User: The target is an Rrf2 family transcriptional regulator from an Actinomycetes bacterium. Where does this 69-residue minibinder sit on it?

Target: MEIIRRRTDYGIRALMHMSLTKSETGIFGAREIAEARDVPEVYMQKVLHALAEEGLVQSHRGVFGGFSLLKKPEEITILQIMEVLQGPVAINKCVLKKDLCPRERECLIQEGWSKIQSSLLDFLGNVTLADLLADYAEQSVQIPASGSETQGQQLLGSSARSITLG

Starting binder: SPGYIFRDMFEFLKELDDFFEDVRERVRRRAEREGDPDAVEYVDEMVKDFKKSLKKAFKMLLRLTFEAA

Backbone model:
Amino acid sequence: MEIIRRRTDYGIRALMHMSLTKSETGIFGAREIAEARDVPEVYMQKVLHALAEEGLVQSHRGVFGGFSLLKKPEEITILQIMEVLQGPVAINKCVLKKDLCPRERECLIQEGWSKIQSSLLDFLGNVTLADLLADYAEQSVQIPASGSETQGQQLLGSSARSITLG
Amino acid sequence: SPGYIFRDMFEFLKELDDFFEDVRERVRRRAEREGDPDAVEYVDEMVKDFKKSLKKAFKMLLRLTFEAA
Repeated sequence: MEIIRRRTDYGIRALMHMSLTKSETGIFGAREIAEARDVPEVYMQKVLHALAEEGLVQSHRGVFGGFSLLKKPEEITILQIMEVLQGPVAINKCVLKKDLCPRERECLIQEGWSKIQSSLLDFLGNVTLADLLADYAEQSVQIPASGSETQGQQLLGSSARSITLG
Repeated sequence: SPGYIFRDMFEFLKELDDFFEDVRERVRRRAEREGDPDAVEYVDEMVKDFKKSLKKAFKMLLRLTFEAA
């Protein structure tokens, strides 16, 4: 199973675009986002409507209609976007539900996988859209006048989120 | 400080490696008690597949940070 599916990738692209792009109205057309972020427009429309159904964006009708953010970037987690666009996250079928365990041997490790699953969800639930945007903004402020090709591999500072295995 | 998501992902992967070794050792001990000689190899394959999937997901998130520019 893919942990982050293509729908979620497209959704994150859309939300980042709406957060980073200056706009007088804060309203963005699906075609505009799709072209800017290299996504087929029909697929972007489906993604944006799913986000609107779950209250992450607002849909606007009319000639200058489109979509706008309903929540602040610091209020939107990667886990929320994943759950909206791809459903429950699972590392295997046994973690979702014990009665889905296909073999007794696979059940021997079920508790270990459940802890890994919980730690993964906790990690994704603490990564926000603002965290993604902050990496971009910090890079822009600190970039030297030239030599941009290597900056995407910058080492992290001293602060970090812990893994919780419990 | 915002903007250190790469370090958080790296730290998560390191903590996960330690956890996988603990899981593997528990499975090994149980396999010896219950006579299940293939259990450790089964765990090793599941861990390998999970780590591959997780690294792919983290690379996607990091790529999005760069391409948002």

Expert: Its two helices cover a largely nonpolar surface that includes target I3, I4, I91, I109, W113, I116 and F123. Charged target residues E2, D9 and R105 supply salt bridges. Structures and binding outcomes here are computer predictions from a model's assessment of the interface, not measurements. Each step is compared with the baseline, the best design so far, and all mutations are in the binder.

User: What does F6→I/E11→M/E15→V do?

Expert: It is predicted to be tolerated, and the baseline stays. These first-helix positions start with little or no target contact. I6 grazes target D135 and S140, M11 brushes target I163, and V15 rests on target L165. The binder shifts, with no net gain from the new contacts.

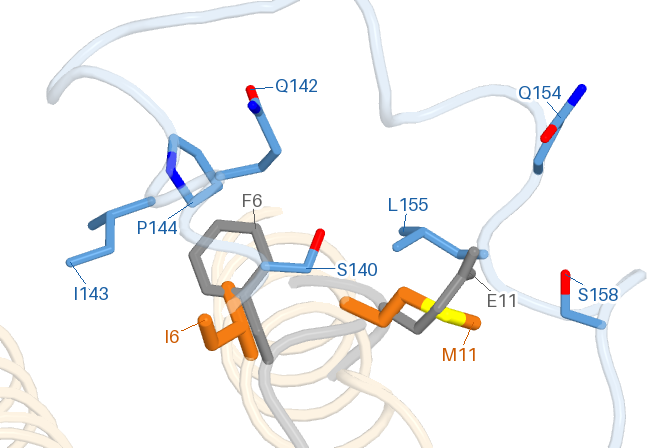
F6→I and E11→M, with old side chains in gray, new ones in orange, and target residues including S140, I143 and L155 in blue. Each close-up shows one of several predicted models, with close polar atoms joined by dashes; some don't hold up in repeat predictions, and the text doesn't count them.

User: How about F19→Y/V27→L?

Expert: The calculation is indifferent, so neither is kept. Y19 lies against target G112, K115 and I116 just as phenylalanine does. The longer L27 reaches target L108 and I109, where valine only skims I109, but the pair brings no advantage.

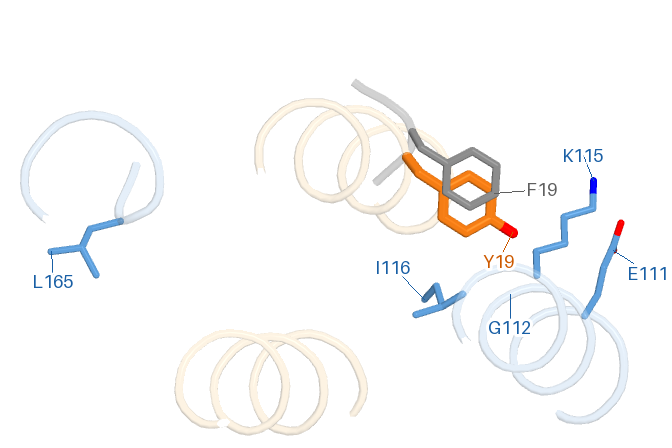
F19→Y beside target E111, G112, K115 and I116.

User: And I5→M/R7→T/Y42→F?

Expert: These are predicted to be tolerated, without replacing the baseline. M5 keeps target V127 and L132 and adds D135, while T7 lets go of target S158. Lacking a hydroxyl, F42 loses the hydrogen bond to target E106 and settles on target I109. That bond appears dispensable in this combination.

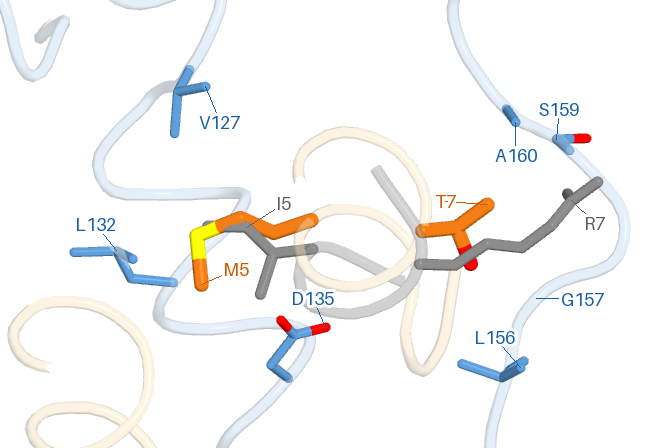
I5→M and R7→T with target V127, L132, D135 and L156.

User: What happens with F12→L/R30→V/M46→Q?

Expert: Predicted binding is about the same, and the baseline holds. L12 retains target S119 and F123 but loses L120, and Q46 retains target W113 but loses I109. Position 30 moves from target L108 to E104 and R105. The binder shifts, and its R63 gives up a salt bridge with target D9 while escaping the like charge of target R13, effects that may offset each other.

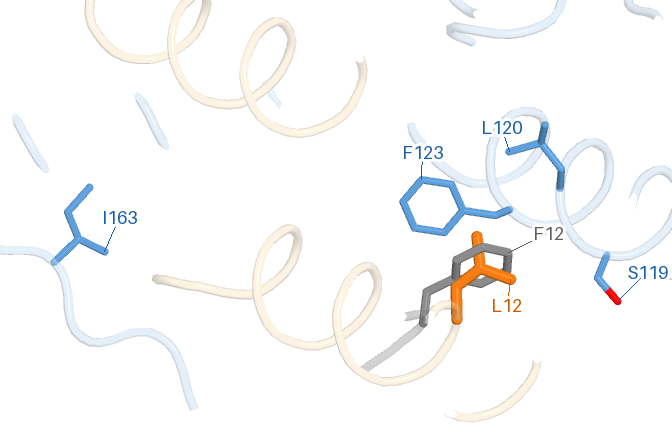
F12→L next to target S119, L120 and F123.

User: What about S53→R/F58→I?

Expert: This pair is disfavored by the calculation and dropped. R53 keeps target I3 and adds hydrogen bonds to the backbone of target M1 and I91. However, I58 cannot reach target F123 as the aromatic ring does, and binder D8 also leaves F123 as the binder moves. Uncovering that residue may outweigh the new bonds, though neither mutation is tested alone.

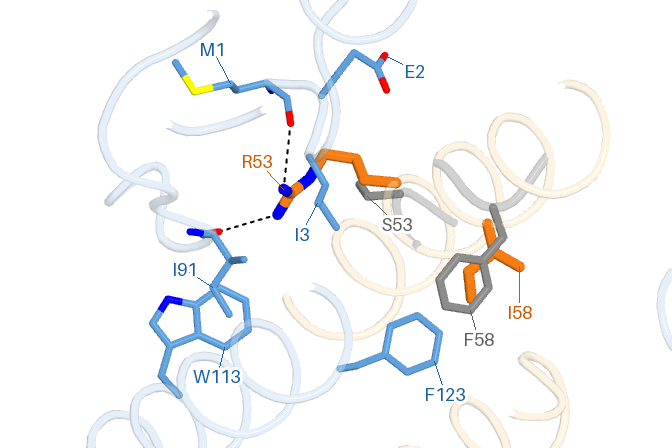
S53→R and F58→I with target M1, I3, I91 and F123.

User: How does R30→K/L54→A fare?

Expert: It is predicted to be damaging, so the baseline stands. Both contacts fade: K30 only grazes target L108, and A54 hardly reaches target I3. Shortening leucine to alanine plausibly leaves a gap in the nonpolar interface, but the lysine may share the cost.

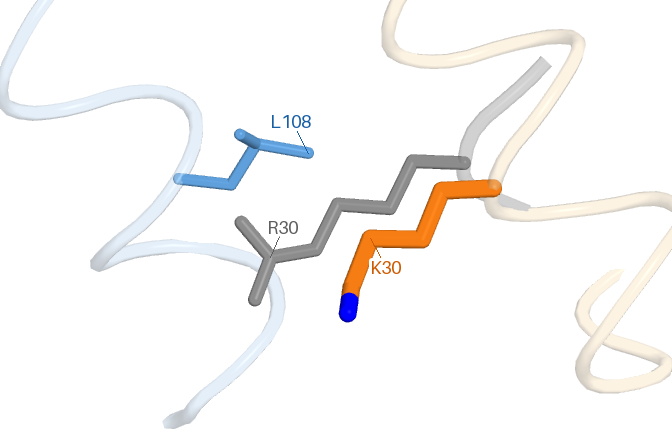
R30→K alongside target L108.

User: What comes of M46→I/F66→Q?

Expert: The step is predicted to be tolerated and is not carried forward. Branched I46 keeps target W113 but loses I109, while Q66 makes fuller contact with target Q139 than phenylalanine does. Small gains and losses seem to balance.

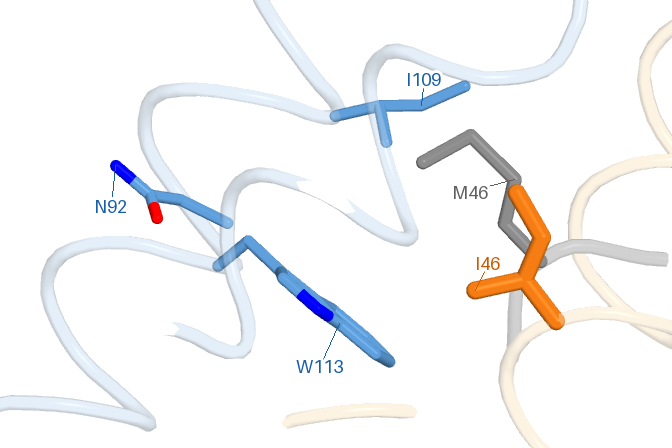
M46→I near target N92, I109 and W113.

User: And V43→I/L61→R/T65→H?

Expert: The calculation strongly disfavors this set, and it is discarded. In the baseline, V43 touches target I109, L61 touches target I4, and T65 touches target L132 and D135. The variant cannot be placed reliably, so its contacts are unknown. Putting a charged arginine in nonpolar surroundings is one possible cause.

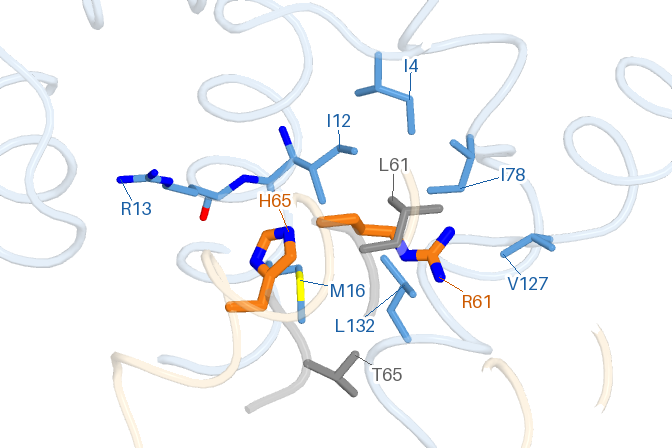
T65→H and L61→R, overlaid on the earlier design's pose, with target I4, I12, I78 and L132.

User: What does F50→V/L62→P do?

Expert: It is predicted to be severely damaging and is not kept. F50 spans target I3, I91, W113 and I116, whereas the small valine loses I3 and I116 and picks up target N92. Position 62 has no stable target contact either way, but proline lacks the backbone hydrogen-bond donor a helix needs. Lost packing, a distorted second helix, or both could be responsible.

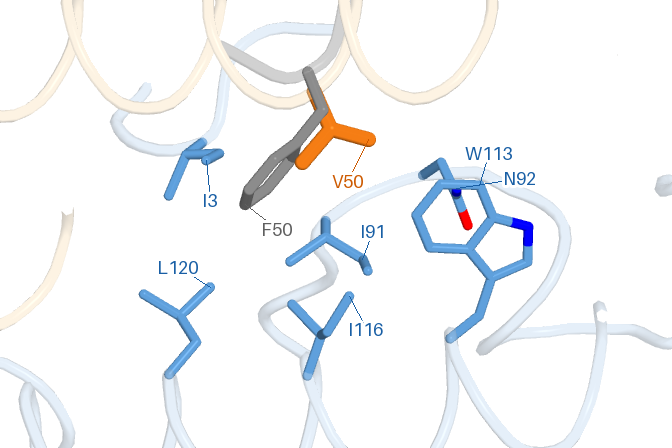
F50→V among target I3, I91, N92, W113 and I116.

User: How about D8→N/F12→A/F50→Y?

Expert: The calculation disfavors it, leaving the baseline in place. N8 still touches target F123, but A12 abandons target S119, L120 and F123 for L165. Y50 keeps most of phenylalanine's partners while losing target I3, and the binder shifts. Since a step containing L12 is tolerated, alanine may simply be too small, although a hydroxyl in the nonpolar site around position 50 could also hurt.

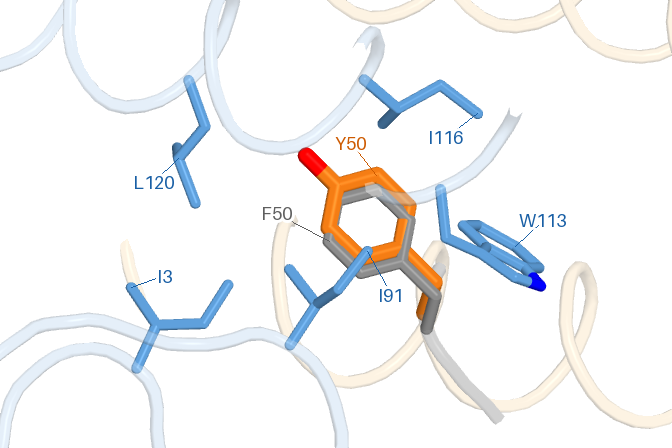
F50→Y with target I3, I91, W113, I116 and L120.

User: What happens with F6→Q/R30→L/S53→A?

Expert: This step is predicted to be advantageous, and all three mutations enter the baseline. L30 lies against target E104 and R105 instead of L108, and binder R33 gains a salt bridge with target E104. A53 adds target M1 to its contact with I3, while Q6 only brushes target D135, as before. Alanine suits a helix and nonpolar neighbors, and leucine can cover the carbon stems of charged side chains. Either may help, but their shares cannot be separated.

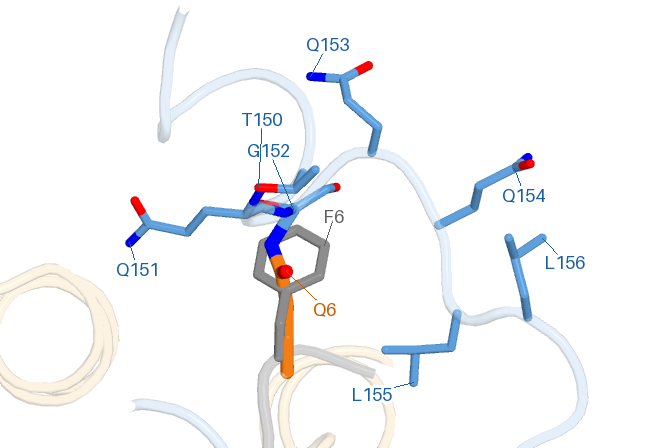
F6→Q beside the target stretch from T150 to L156.

User: What about I5→R/L30→Q?

Expert: The pair is predicted to be damaging and is set aside. In this baseline, I5 nestles against target D131, L132 and D135, with a backbone hydrogen bond to D135. Arginine retains only a glancing touch there. Q30 hydrogen-bonds to target E104, but binder R33 loses its salt bridge to that residue. With methionine tolerated earlier, position 5 appears to prefer a nonpolar side chain.

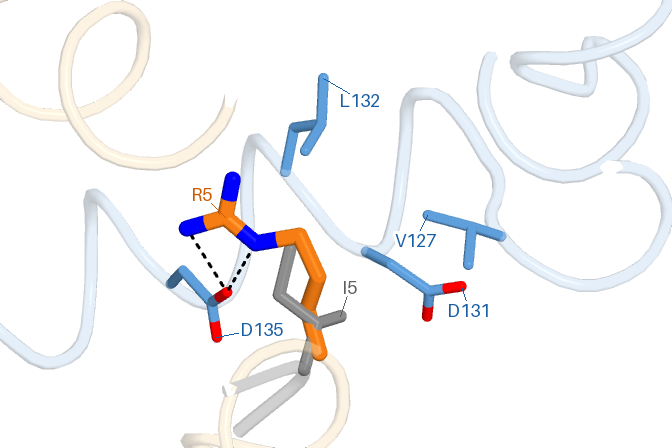
I5→R near target V127, D131, L132 and D135.

User: And G3→Y/R26→H?

Expert: These are disfavored by the calculation, so the baseline stays. G3 lightly touches target D135, and R26 skims target L108 and E111; neither replacement holds a contact. The binder shifts, gaining some packing but losing the salt bridge from its D36 to target R105. The local contacts explain little, so the cost may be indirect.

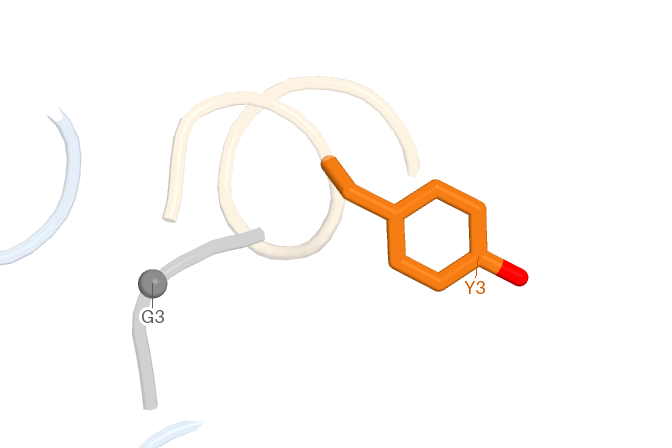
G3→Y, with the old binder overlaid on the new pose and no target residue near enough to draw.

User: How does L30→W/Y42→D fare?

Expert: It is predicted to be tolerated, with no change of baseline. W30 keeps target E104 and R105, adds L108 and hydrogen-bonds to E104. D42 trades tyrosine's contact with target I109 for a salt bridge to target R105, and the binder shifts. This charged region seems to accept quite different chemistries.

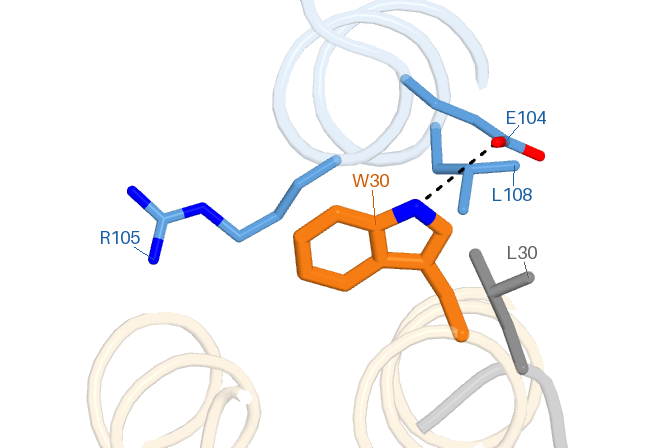
L30→W against target E104, R105 and L108.

User: What comes of M9→K/E11→G/L61→Y?

Expert: It is heavily disfavored by the calculation and dropped. K9 leaves target F123 for a salt bridge with target D135. Y61 leaves target I4 and I78 for I12 and M16, hydrogen-bonding to target D9. As the binder moves, its D8 and T65 lose their packing too. Position 11 has no target contact, though glycine may loosen the helix. The new polar bonds apparently cannot make up for these losses.

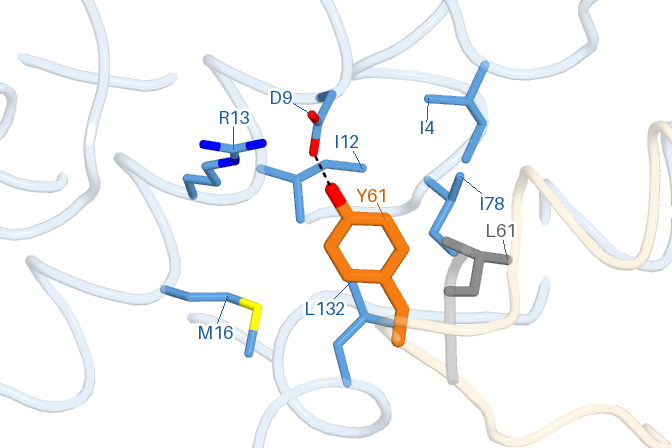
L61→Y among target I4, D9, I12, M16 and I78.

User: What does D8→A/R26→M do?

Expert: The prediction is essentially unchanged, so neither is adopted. A8 touches target F123 as aspartate does, and M26 remains at the fringe near target L108. Neither original charge looks essential.

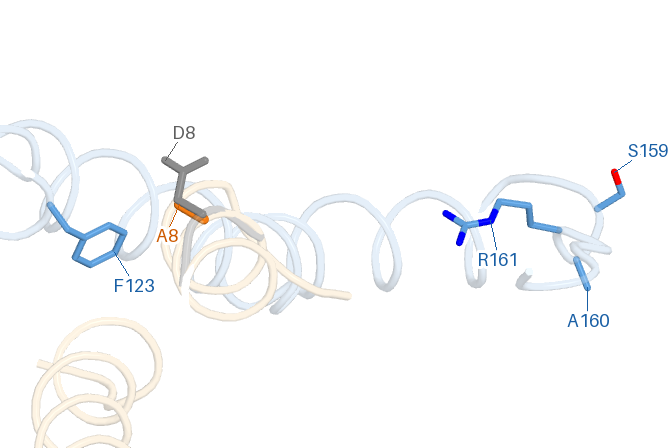
D8→A with target F123, S159, A160 and R161.

User: How about D8→Q/F19→Q?

Expert: The calculation favors this pair, and both join the baseline. Q8 stays on target F123. Q19 gives up the ring's contacts with target G112 and K115, but still touches I116 and forms hydrogen bonds to its backbone and to target S119. Binder V23 now covers target G112, and binder Y4 meets target D131. Glutamine's amide plausibly suits these polar groups, although Q8 may also contribute.

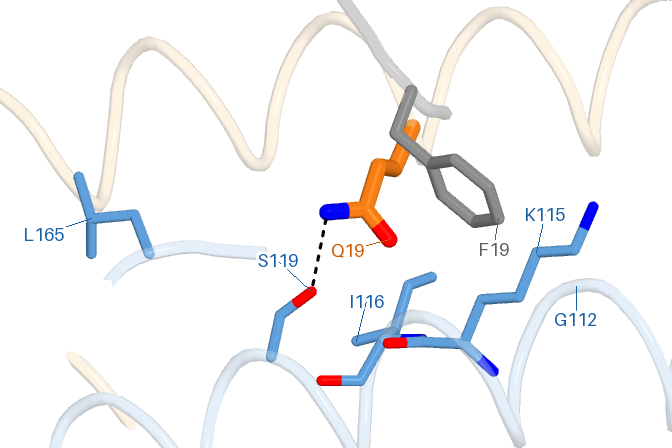
F19→Q beside target G112, K115, I116 and S119.

User: And Q8→H/Q19→E/F58→Y?

Expert: This combination is predicted to be damaging and is not retained. E19 keeps the hydrogen bond to target S119 but loses I116, perhaps because glutamate cannot donate a hydrogen bond to a backbone carbonyl. H8 only grazes target F123, and Y58 leaves it for target L156. Binder I5 also loses much of its packing, so several causes are possible.

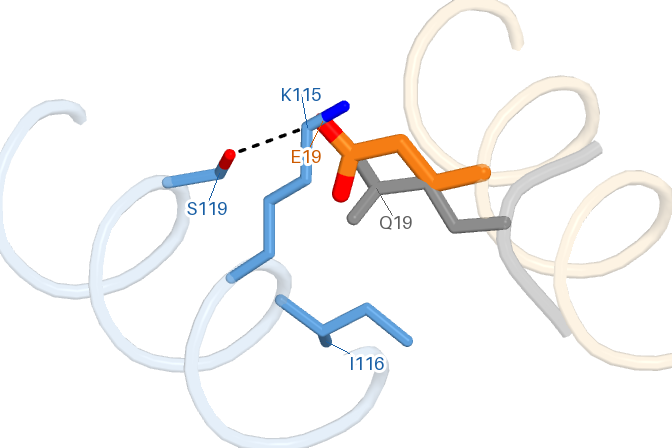
Q19→E next to target K115, I116 and S119.

User: What happens with D17→N/F66→Y?

Expert: Together they are predicted to be tolerated, and the baseline remains. Position 17 has no lasting target contact in either form. Y66 rests on target Q139 as F66 does in this baseline, so the hydroxyl seems to add little.

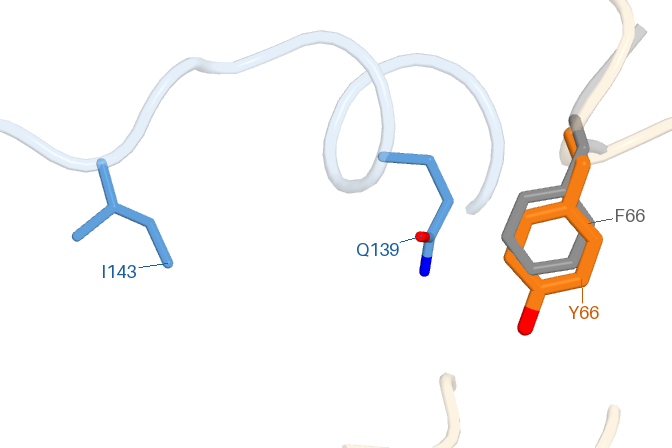
F66→Y near target Q139 and I143.

User: Which design is best overall?

Expert: The one carrying F6→Q/D8→Q/F19→Q/R30→L/S53→A. It is strongly favored by the calculation over the starting binder, and its interface is predicted with confidence.

Its sequence: SPGYIQRQMFEFLKELDDQFEDVRERVRRLAEREGDPDAVEYVDEMVKDFKKALKKAFKMLLRLTFEAA

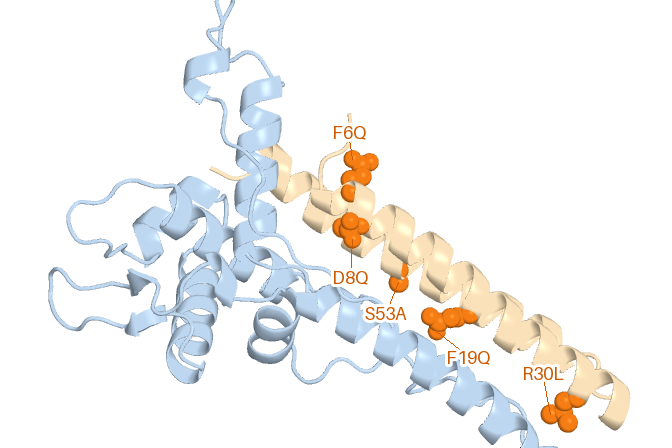
The whole final complex, with the target in pale blue, the binder in pale orange, and side chains that differ from the start as orange spheres.

User: So what does this target want from a binder?

Expert: The predictions favor broad nonpolar coverage with a few well-placed polar groups, though the mutations come in combinations and each position's role is an inference. On the binder's second helix, F50 bridges target I3, I91, W113 and I116. Small A53 and larger L54 cover target I3, and L61 fits against target I4 and I78. Binder M9, F12 and F58 gather around target F123, with leucine apparently acceptable at 12. A nonpolar residue at binder position 5 suits target V127 and L132.

Among polar contacts, the predictions favor a neutral amide at binder position 19, reaching target S119 and the I116 backbone. They also favor a design with L30 lying along target E104 and R105, which form salt bridges with binder R33 and D36 respectively. Binder positions 42, 46 and 66 accept more variety.

The calculation disfavors steps that cut binder position 12 or 54 to alanine, shrink the rings at 50 or 58, place charge at 5, 9, 19 or 61, put tyrosine at 50, 58 or 61, or introduce proline or glycine within a helix. A new hydrogen bond or salt bridge is not expected to improve binding when it comes at the cost of the central nonpolar packing.